# Substitutions in a minibinder against the co-chaperonin GroES

Target, GroES: MTTTSSKVAIKPLEDRIVVQPLDAEQTTASGLVIPDTAKEKPQEGVVLAVGPGRFEDGNRLPLDVSVGDVVLYSKYGGTEVKYNGEEYLVLSARDVLAIVEK

Starting minibinder: SRKLMFALFREKGRLRAAIFEDGVFLATFLLEGSLEEAIEEIRKEVKQSVKNFSEEGFKELKRFVERFAREKGARYSRKYIYYNN

Here is the predicted structure of the unmutated complex.
Amino acid sequence: MTTTSSKVAIKPLEDRIVVQPLDAEQTTASGLVIPDTAKEKPQEGVVLAVGPGRFEDGNRLPLDVSVGDVVLYSKYGGTEVKYNGEEYLVLSARDVLAIVEK
Amino acid sequence: SRKLMFALFREKGRLRAAIFEDGVFLATFLLEGSLEEAIEEIRKEVKQSVKNFSEEGFKELKRFVERFAREKGARYSRKYIYYNN
Repeated sequence: MTTTSSKVAIKPLEDRIVVQPLDAEQTTASGLVIPDTAKEKPQEGVVLAVGPGRFEDGNRLPLDVSVGDVVLYSKYGGTEVKYNGEEYLVLSARDVLAIVEK
Repeated sequence: SRKLMFALFREKGRLRAAIFEDGVFLATFLLEGSLEEAIEEIRKEVKQSVKNFSEEGFKELKRFVERFAREKGARYSRKYIYYNN
């Protein structure tokens, strides 16, 4: 019987992460979401993969981001990547502004 | 046992799923069409991506997707399922 090989996912290097965009929140609190300010607002993304962290002074500096997190990132940050028919956005840690609390 | 994390979220107006096994990204795919069509696509993708995933686990995923579809304004949700010992 032959064992099946493990799958290989996109694995970002250093302090990079892979995300896919998450649509903006549509609050029902009537005070709401302010669409006109969204022109320059950061985007939200679902984290798919997290790099091992930057190597510095003989030490690996891990990221505080985990798969499944939602992050806020600069609209103009990151690099779009198409792989196996899917689009991804690769960010560096400097492009990540915050982790959205769960 | 092994741990599947199944994420559902809206991306550019479309419903999207992502599958992770023990913290490792396995697949992402769009869910289009009726609820029944989306559930069938999830079954296909899980079977292709996850070895030995149980029918019990799939029933949990089905209910998760149905709940997500019922919640107006839902944008992101995750489901963890342990399976295969």

All structures and binding effects here are model predictions, and experiments might show something different.

## Variant 1: Arg10→Lys + Arg16→Glu

Binder Arg10, on the first strand, rests against target Asp23 and pairs with it backbone to backbone. Arg16, on the second, contacts target Gln20 and forms a salt bridge with Glu86.

Predicted binding is sharply diminished, and no reliable pose emerges. Putting a carboxylate opposite Glu86 is the likelier culprit, though the two substitutions cannot be separated. The starting design remains the baseline.

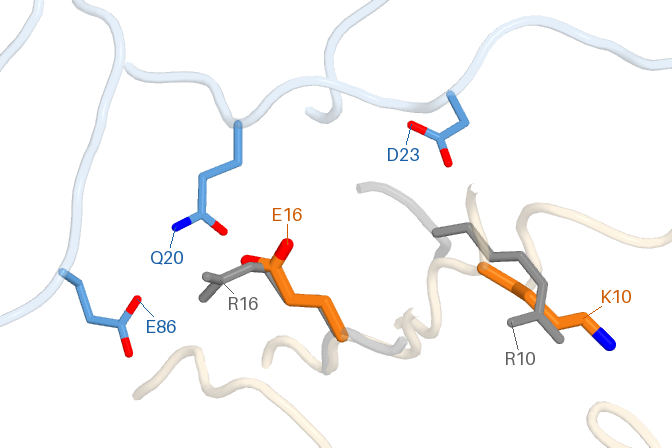
Arg10→Lys + Arg16→Glu overlaid on the earlier pose, with old side chains gray, new ones orange, and target Gln20, Asp23 and Glu86 blue. Dashes in these pictures mark polar contacts in a single prediction; the description keeps to bonds found in a majority of the models.

## Variant 2: Phe9→Met + Tyr76→Leu

Two binder aromatics share target Leu22 and Val46. Phe9, on the first strand, also touches Gln20, while Tyr76, on the fourth, reaches Val70 and hydrogen-bonds to the Gly68 backbone.

The pair seems to hurt modelled binding badly, leaving the binder without a convincing placement. Flexible aliphatic chains probably cover this hydrophobic patch less well than rings, and leucine has no hydroxyl to offer.

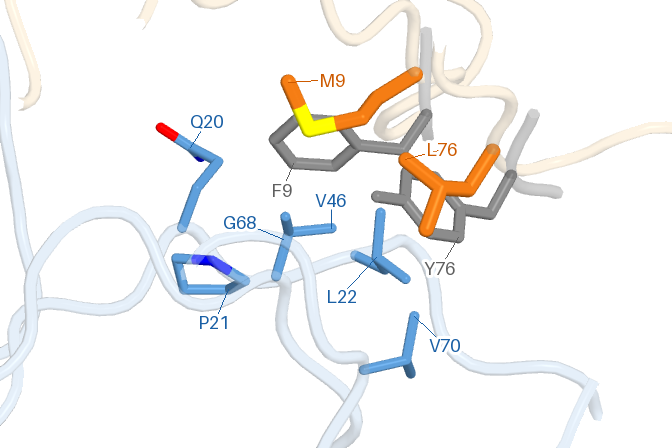
Phe9→Met + Tyr76→Leu near target Gln20, Leu22, Val46, Gly68 and Val70.

## Variant 3: Lys12→His + Arg16→Tyr

Binder Lys12 sits in the loop after the first strand, its backbone hydrogen-bonded to target Asp23. Arg16 is the partner of target Glu86.

These substitutions are predicted to be strongly detrimental, and the docking becomes uncertain. Both remove positive charge near acidic target residues, which may explain the loss.

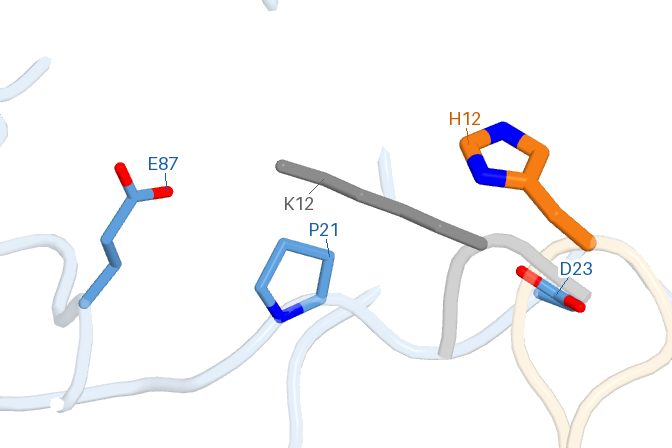
Lys12→His overlaid on the earlier pose, beside target Pro21, Asp23 and Glu87.

## Variant 4: Ala18→Thr + Arg75→Lys

Binder Ala18, on the second strand, only grazes target Leu48. Arg75, in a loop, lies against target Leu22, Ala24 and Glu25, hydrogen-bonds to the Asp23 backbone and forms a salt bridge with Glu44.

Computed binding falls steeply, with no dependable pose. Lysine keeps the charge but may be unable to serve several partners at once as a guanidinium can. Threonine could also crowd Leu48.

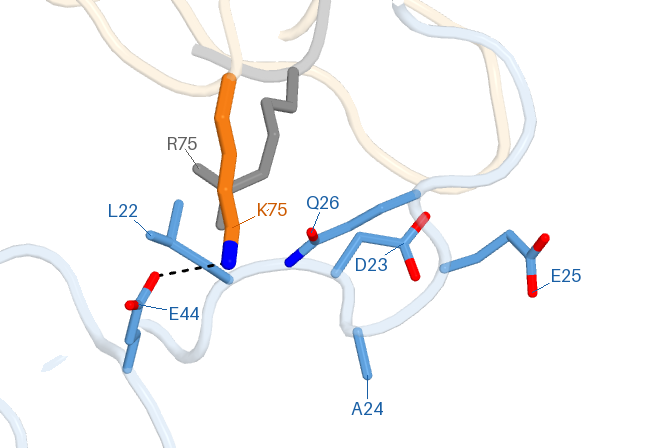
Arg75→Lys beside target Leu22, Asp23, Ala24, Glu25 and Glu44.

## Variant 5: Arg75→His + Arg78→Trp

Alongside Arg75, this variant changes binder Arg78 on the fourth strand. That residue contacts target Gly68, hydrogen-bonds to its backbone and sits close to the like charge of Lys102.

The combination appears very damaging to predicted binding, and the model cannot settle on a complex. Histidine is short and mostly neutral, presumably a poor partner for Glu44. Any relief of repulsion from Lys102 fails to compensate.

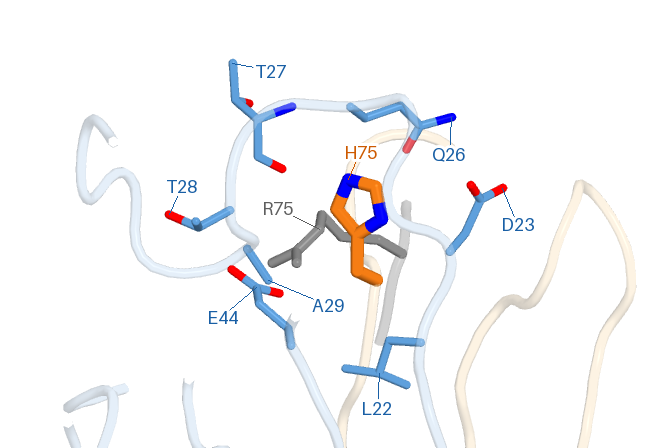
Arg75→His with target Leu22, Asp23, Gln26 and Glu44.

## Variant 6: Met5→Phe + Ser49→Gln

Binder Met5, on the first strand, leans on target Val67. Ser49, on the helix, just brushes target Lys7.

In this binder, the pair is predicted to be highly unfavorable, and no trustworthy pose results. Both side chains grow, so crowding is possible, but such sparse contacts do not explain so large a loss.

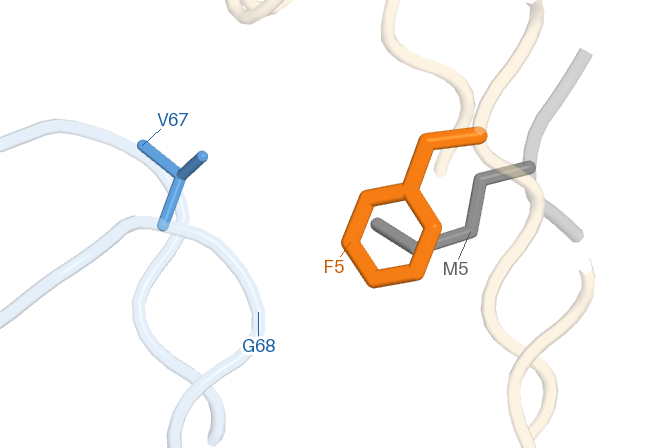
Met5→Phe near target Val67 and Gly68.

## Variant 7: Phe9→Val + Thr28→Lys

Binder Phe9 covers target Gln20, Leu22 and Val46. Thr28, on the third strand, hydrogen-bonds to Gln20 and fits against Glu86 and Tyr88.

Modelled binding is greatly weakened, and the binder's position is unresolved. Valine probably leaves a gap over the hydrophobic patch, while lysine, despite nearby Glu86, may be too long for threonine's niche.

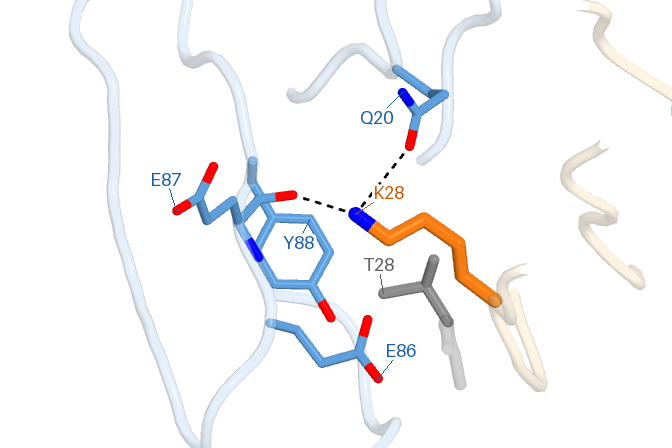
Thr28→Lys among target Gln20, Glu86, Glu87 and Tyr88.

## Variant 8: Phe25→Leu + Arg75→Lys

Binder Phe25, on the third strand, lies against target Leu48 and Tyr88. Arg75 ties together target residues 22–25 and Glu44.

This pairing looks very costly for predicted binding. A pose is found, but it has shifted. Leu25 hardly reaches Leu48, and Lys75 keeps only the Glu44 salt bridge. Binder Thr28 leaves Gln20 and Glu86 and, with Phe29, engages the target's N-terminal segment. Hydrophobicity at 25 and charge at 75 are apparently not enough to hold the original arrangement.

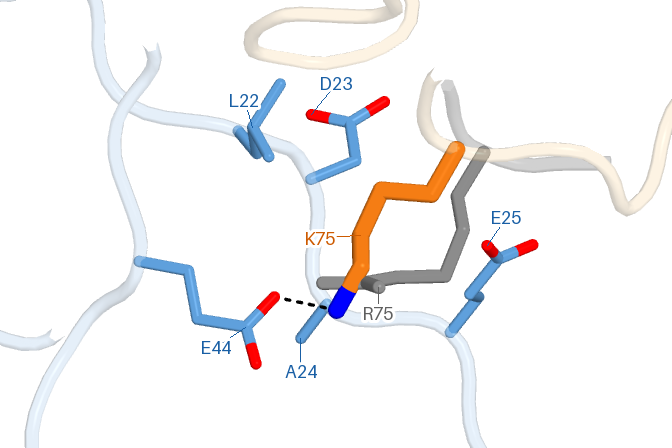
Arg75→Lys with target Leu22, Asp23, Ala24, Glu25 and Glu44.

## Variant 9: Val24→Ala + Arg75→Leu

Binder Val24, on the third strand, has no persistent target contact, whereas Arg75 has its network around target Asp23 and Glu44.

The substitutions are predicted to impair binding severely, with no credible pose. Leucine can form neither the salt bridge nor a side-chain hydrogen bond. Lysine, histidine and leucine have all accompanied large losses, which implicates Arg75, although it was never changed alone.

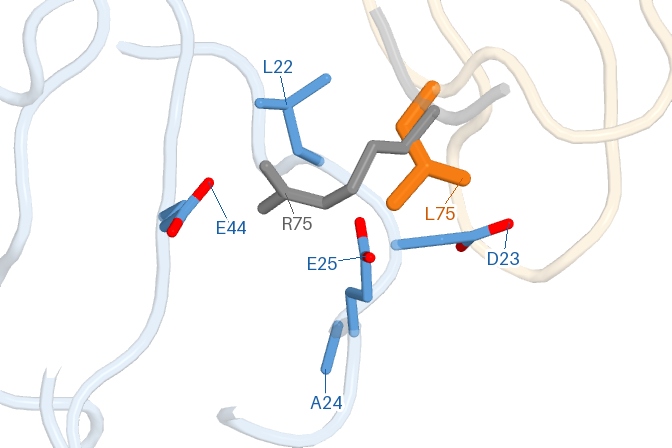
Arg75→Leu facing target Leu22, Asp23, Ala24, Glu25 and Glu44.

## Variant 10: Arg10→Leu + Gln48→Asp

Binder Arg10 pairs with the backbone of target Asp23, and Gln48, on the helix, lightly touches target Lys7.

Predicted binding is diminished. Leu10 preserves both the pairing and the packing with Asp23, and Asp48 skims Ser6 and Lys7. Binder Arg78 no longer rests on Gly68 and moves away from Lys102. The local contacts explain little, though a more negative binder may suit this acidic surface less well. The starting design is still the baseline.

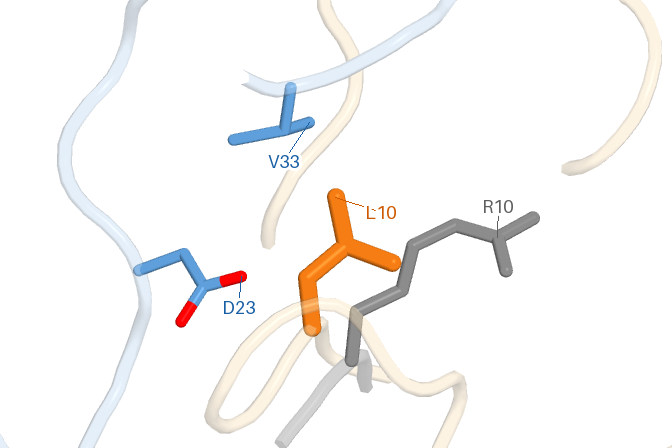
Arg10→Leu near target Asp23 and Val33.

## Variant 11: Glu11→Met + Phe25→Tyr

Binder Glu11, on the first strand, contacts target Pro21. Phe25 rests on target Leu48 and Tyr88.

Together the substitutions seem to help computed binding. Met11 spans both Gln20 and Pro21, and Tyr25 keeps the ring contacts while adding a hydrogen bond to Tyr88. Binder Arg16, Thr28 and Arg75 lose their packing against Gln20, Tyr88 and Leu22, respectively. The gain could come from the new contacts or from removing a carboxylate near target Asp23 and Glu87. This variant becomes the baseline.

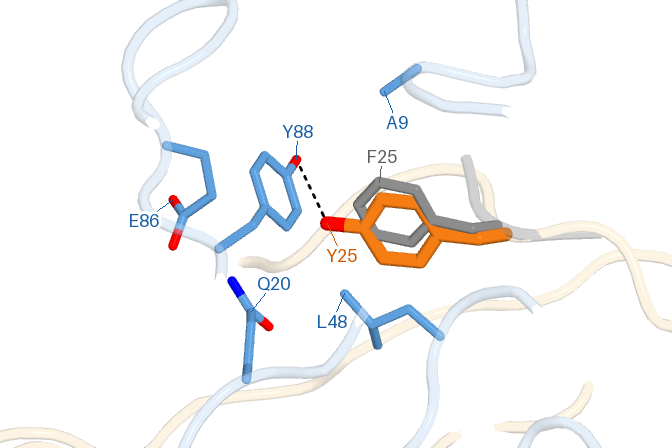
Phe25→Tyr among target Ala9, Gln20, Leu48, Glu86 and Tyr88.

## Variant 12: Phe20→Trp + Ser49→Arg

Binder Phe20, on the second strand, sits against target Leu48 and Val67. Ser49 is at the fringe, by target Lys7.

Applied to the baseline, the pair is predicted to be beneficial. Trp20 retains both hydrophobic contacts and adds a hydrogen bond to the Leu48 backbone, which an indole NH can donate and a phenyl ring cannot. Arg49 still only grazes Lys7, so tryptophan is the more plausible contributor, though it is not tested alone. Both substitutions carry forward into the new baseline.

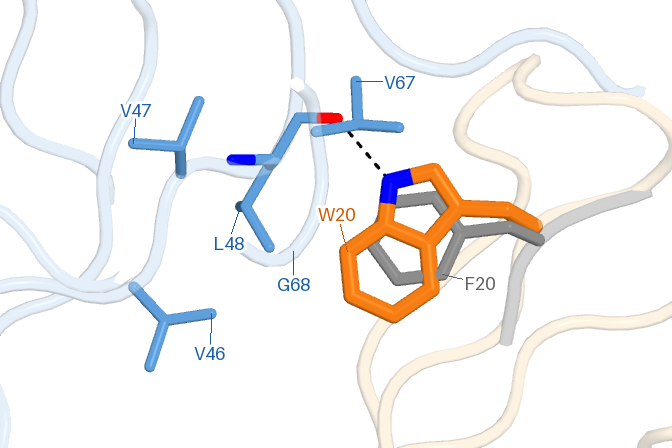
Phe20→Trp beside target Val46, Val47, Leu48, Val67 and Gly68.

## Variant 13: Met11→Phe + Tyr25→Ser

Binder Met11 covers target Gln20 and Pro21. In the current baseline, Tyr25 contacts target Ala9, Leu48 and Tyr88, hydrogen-bonding to the last.

Modelled binding drops drastically. Phe11 keeps methionine's partners and adds Glu87, but Ser25 touches only Val8. Binder Thr28 lets go of Gln20 and Arg10 loses its packing on Asp23, although Arg78 gains a salt bridge with Asp69. As with leucine, losing the ring at 25 is a likely cause.

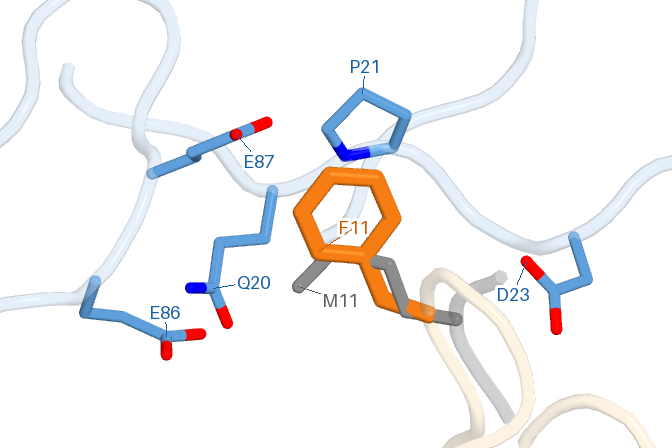
Met11→Phe with target Gln20, Pro21, Asp23, Glu86 and Glu87.

## Variant 14: Tyr25→Phe + Ser54→Thr

This variant removes the hydroxyl of binder Tyr25, which is hydrogen-bonded to target Tyr88. It also changes Ser54, a loop residue with no lasting target contact.

The exchange seems not to matter for predicted binding. Phe25 still contacts Ala9, Leu48 and Tyr88 and now pairs with the Ala9 backbone, while Thr54 stays unengaged. Binder Arg16 gains a hydrogen bond to Gln20, and Thr28 touches Tyr88 again. The ring therefore looks more important than the hydroxyl, hinting that Met11 contributed to the earlier gain. The baseline keeps Tyr25 and Ser54.

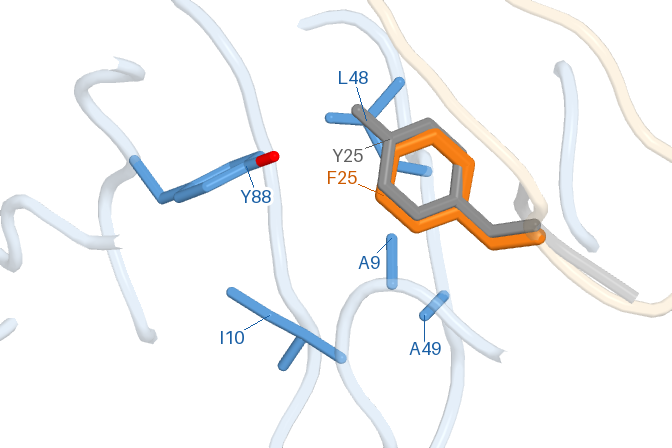
Tyr25→Phe near target Ala9, Ile10, Leu48, Ala49 and Tyr88.

## Variant 15: Met5→Phe + Val50→Ile

Binder Met5 touches target Val67, and Val50, in a loop, makes no consistent contact with the target.

The pair is predicted to be roughly neutral for binding. Phe5 rests on Gly68 instead, and Ile50 remains out of contact. Binder Arg75 and Arg78 gain salt bridges with Glu101, but Arg75 loses its hydrogen bond to Asp23, so the changes may cancel. Phenylalanine is tolerated here, suggesting that the loss in variant 6 depended on Gln49 or on the earlier background. The baseline is unchanged.

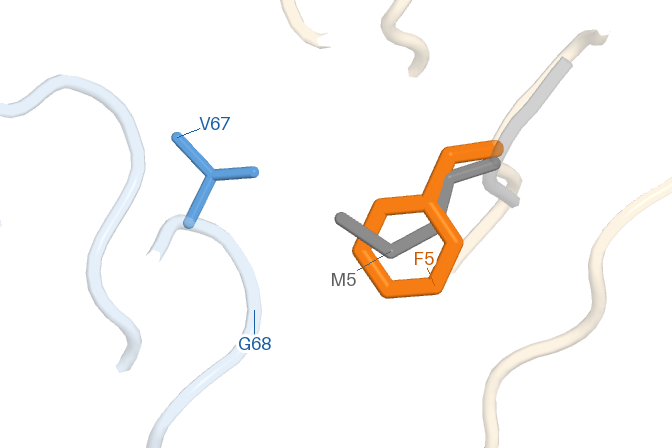
Met5→Phe beside target Val67 and Gly68.

## Variant 16: Met11→Arg + Arg49→Ile

Binder Met11 lies across target Gln20 and Pro21, while Arg49 makes glancing contact with target Lys7.

Computed binding is reduced. Arg11 keeps Pro21 and forms a salt bridge with Glu87 but gives up Gln20, and Ile49 just reaches Ser5. Binder Trp20 picks up Val46, and Arg78 engages Gly68 and Asp69, while Arg10 and Thr28 lose packing on Asp23 and Glu86. Exposed salt bridges may not repay the lost packing, or isoleucine may be unwelcome at 49. Neither substitution is kept.

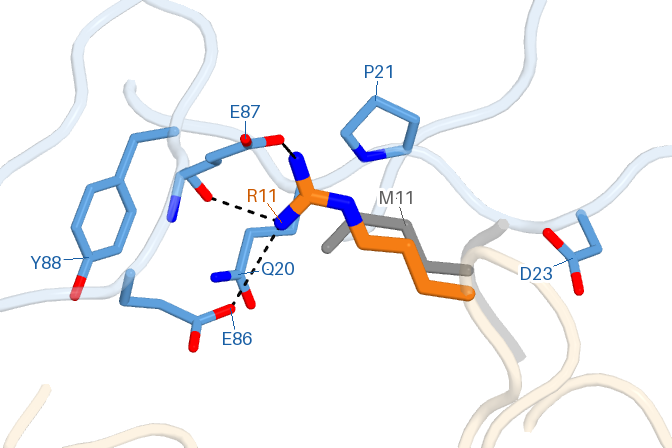
Met11→Arg among target Gln20, Pro21, Asp23, Glu86 and Glu87.

## Variant 17: Leu26→Tyr + Arg78→Met

Binder Leu26, on the third strand, contacts target Lys7. Arg78 hydrogen-bonds to the backbone of target Gly68.

These substitutions appear to hurt predicted binding. Tyr26 keeps Lys7 and adds backbone pairing with Val8, but Met78 makes only faint contact with Gly68. Methionine's side chain cannot donate the lost hydrogen bond, which plausibly outweighs the new pairing. The baseline stands.

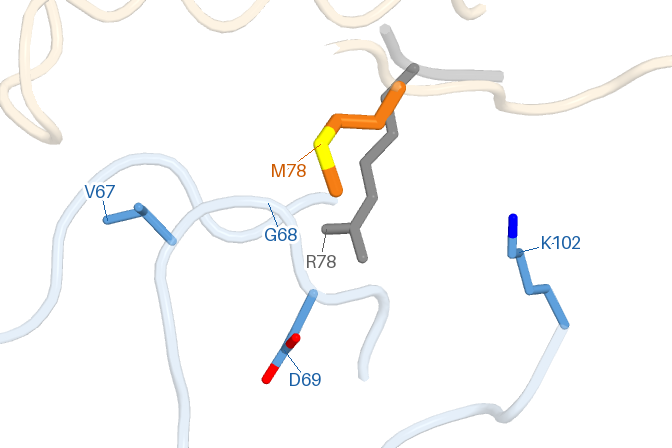
Arg78→Met near target Val67, Gly68, Asp69 and Lys102.

## The resulting design

The best design overall is variant 12, carrying Glu11→Met + Phe20→Trp + Phe25→Tyr + Ser49→Arg. Its interface is modelled with confidence, and it is predicted to bind far better than the starting design.

Final sequence: SRKLMFALFRMKGRLRAAIWEDGVYLATFLLEGSLEEAIEEIRKEVKQRVKNFSEEGFKELKRFVERFAREKGARYSRKYIYYNN

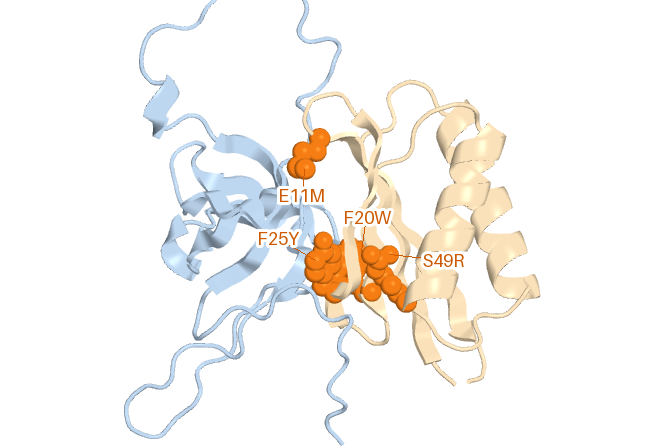
The whole final complex, with GroES pale blue, the binder pale orange and side chains that differ from the start as orange spheres.

## What GroES wants from a binder

Because substitutions came in pairs, preferences at single positions are inferences. The predictions favor aromatic rings over the target's hydrophobic strands: binder Phe9 and Tyr76 on Leu22 and Val46, Trp20 on Leu48 and Val67, and tyrosine or phenylalanine at 25 against Leu48 and Tyr88. Methionine is the favored residue at binder position 11, over target Gln20 and Pro21.

Around these, the models favor well-placed polar groups. Binder Arg75 serves target Asp23, Glu25 and Glu44, Arg16 pairs with Glu86, Lys12 with Glu87, and Arg78 reaches the Gly68 backbone. Compact Thr28 hydrogen-bonds to Gln20, and the backbone of binder residues 10, 12 and 13 holds Asp23.

The predictions argue against giving up the rings at binder positions 9, 25 and 76, replacing Arg75 even with lysine, or removing positive charge at 16 and 78. Positions 5, 50 and 54 appear more forgiving in the improved background, and an extra salt bridge or backbone hydrogen bond is not expected to help if established contacts are lost along the way.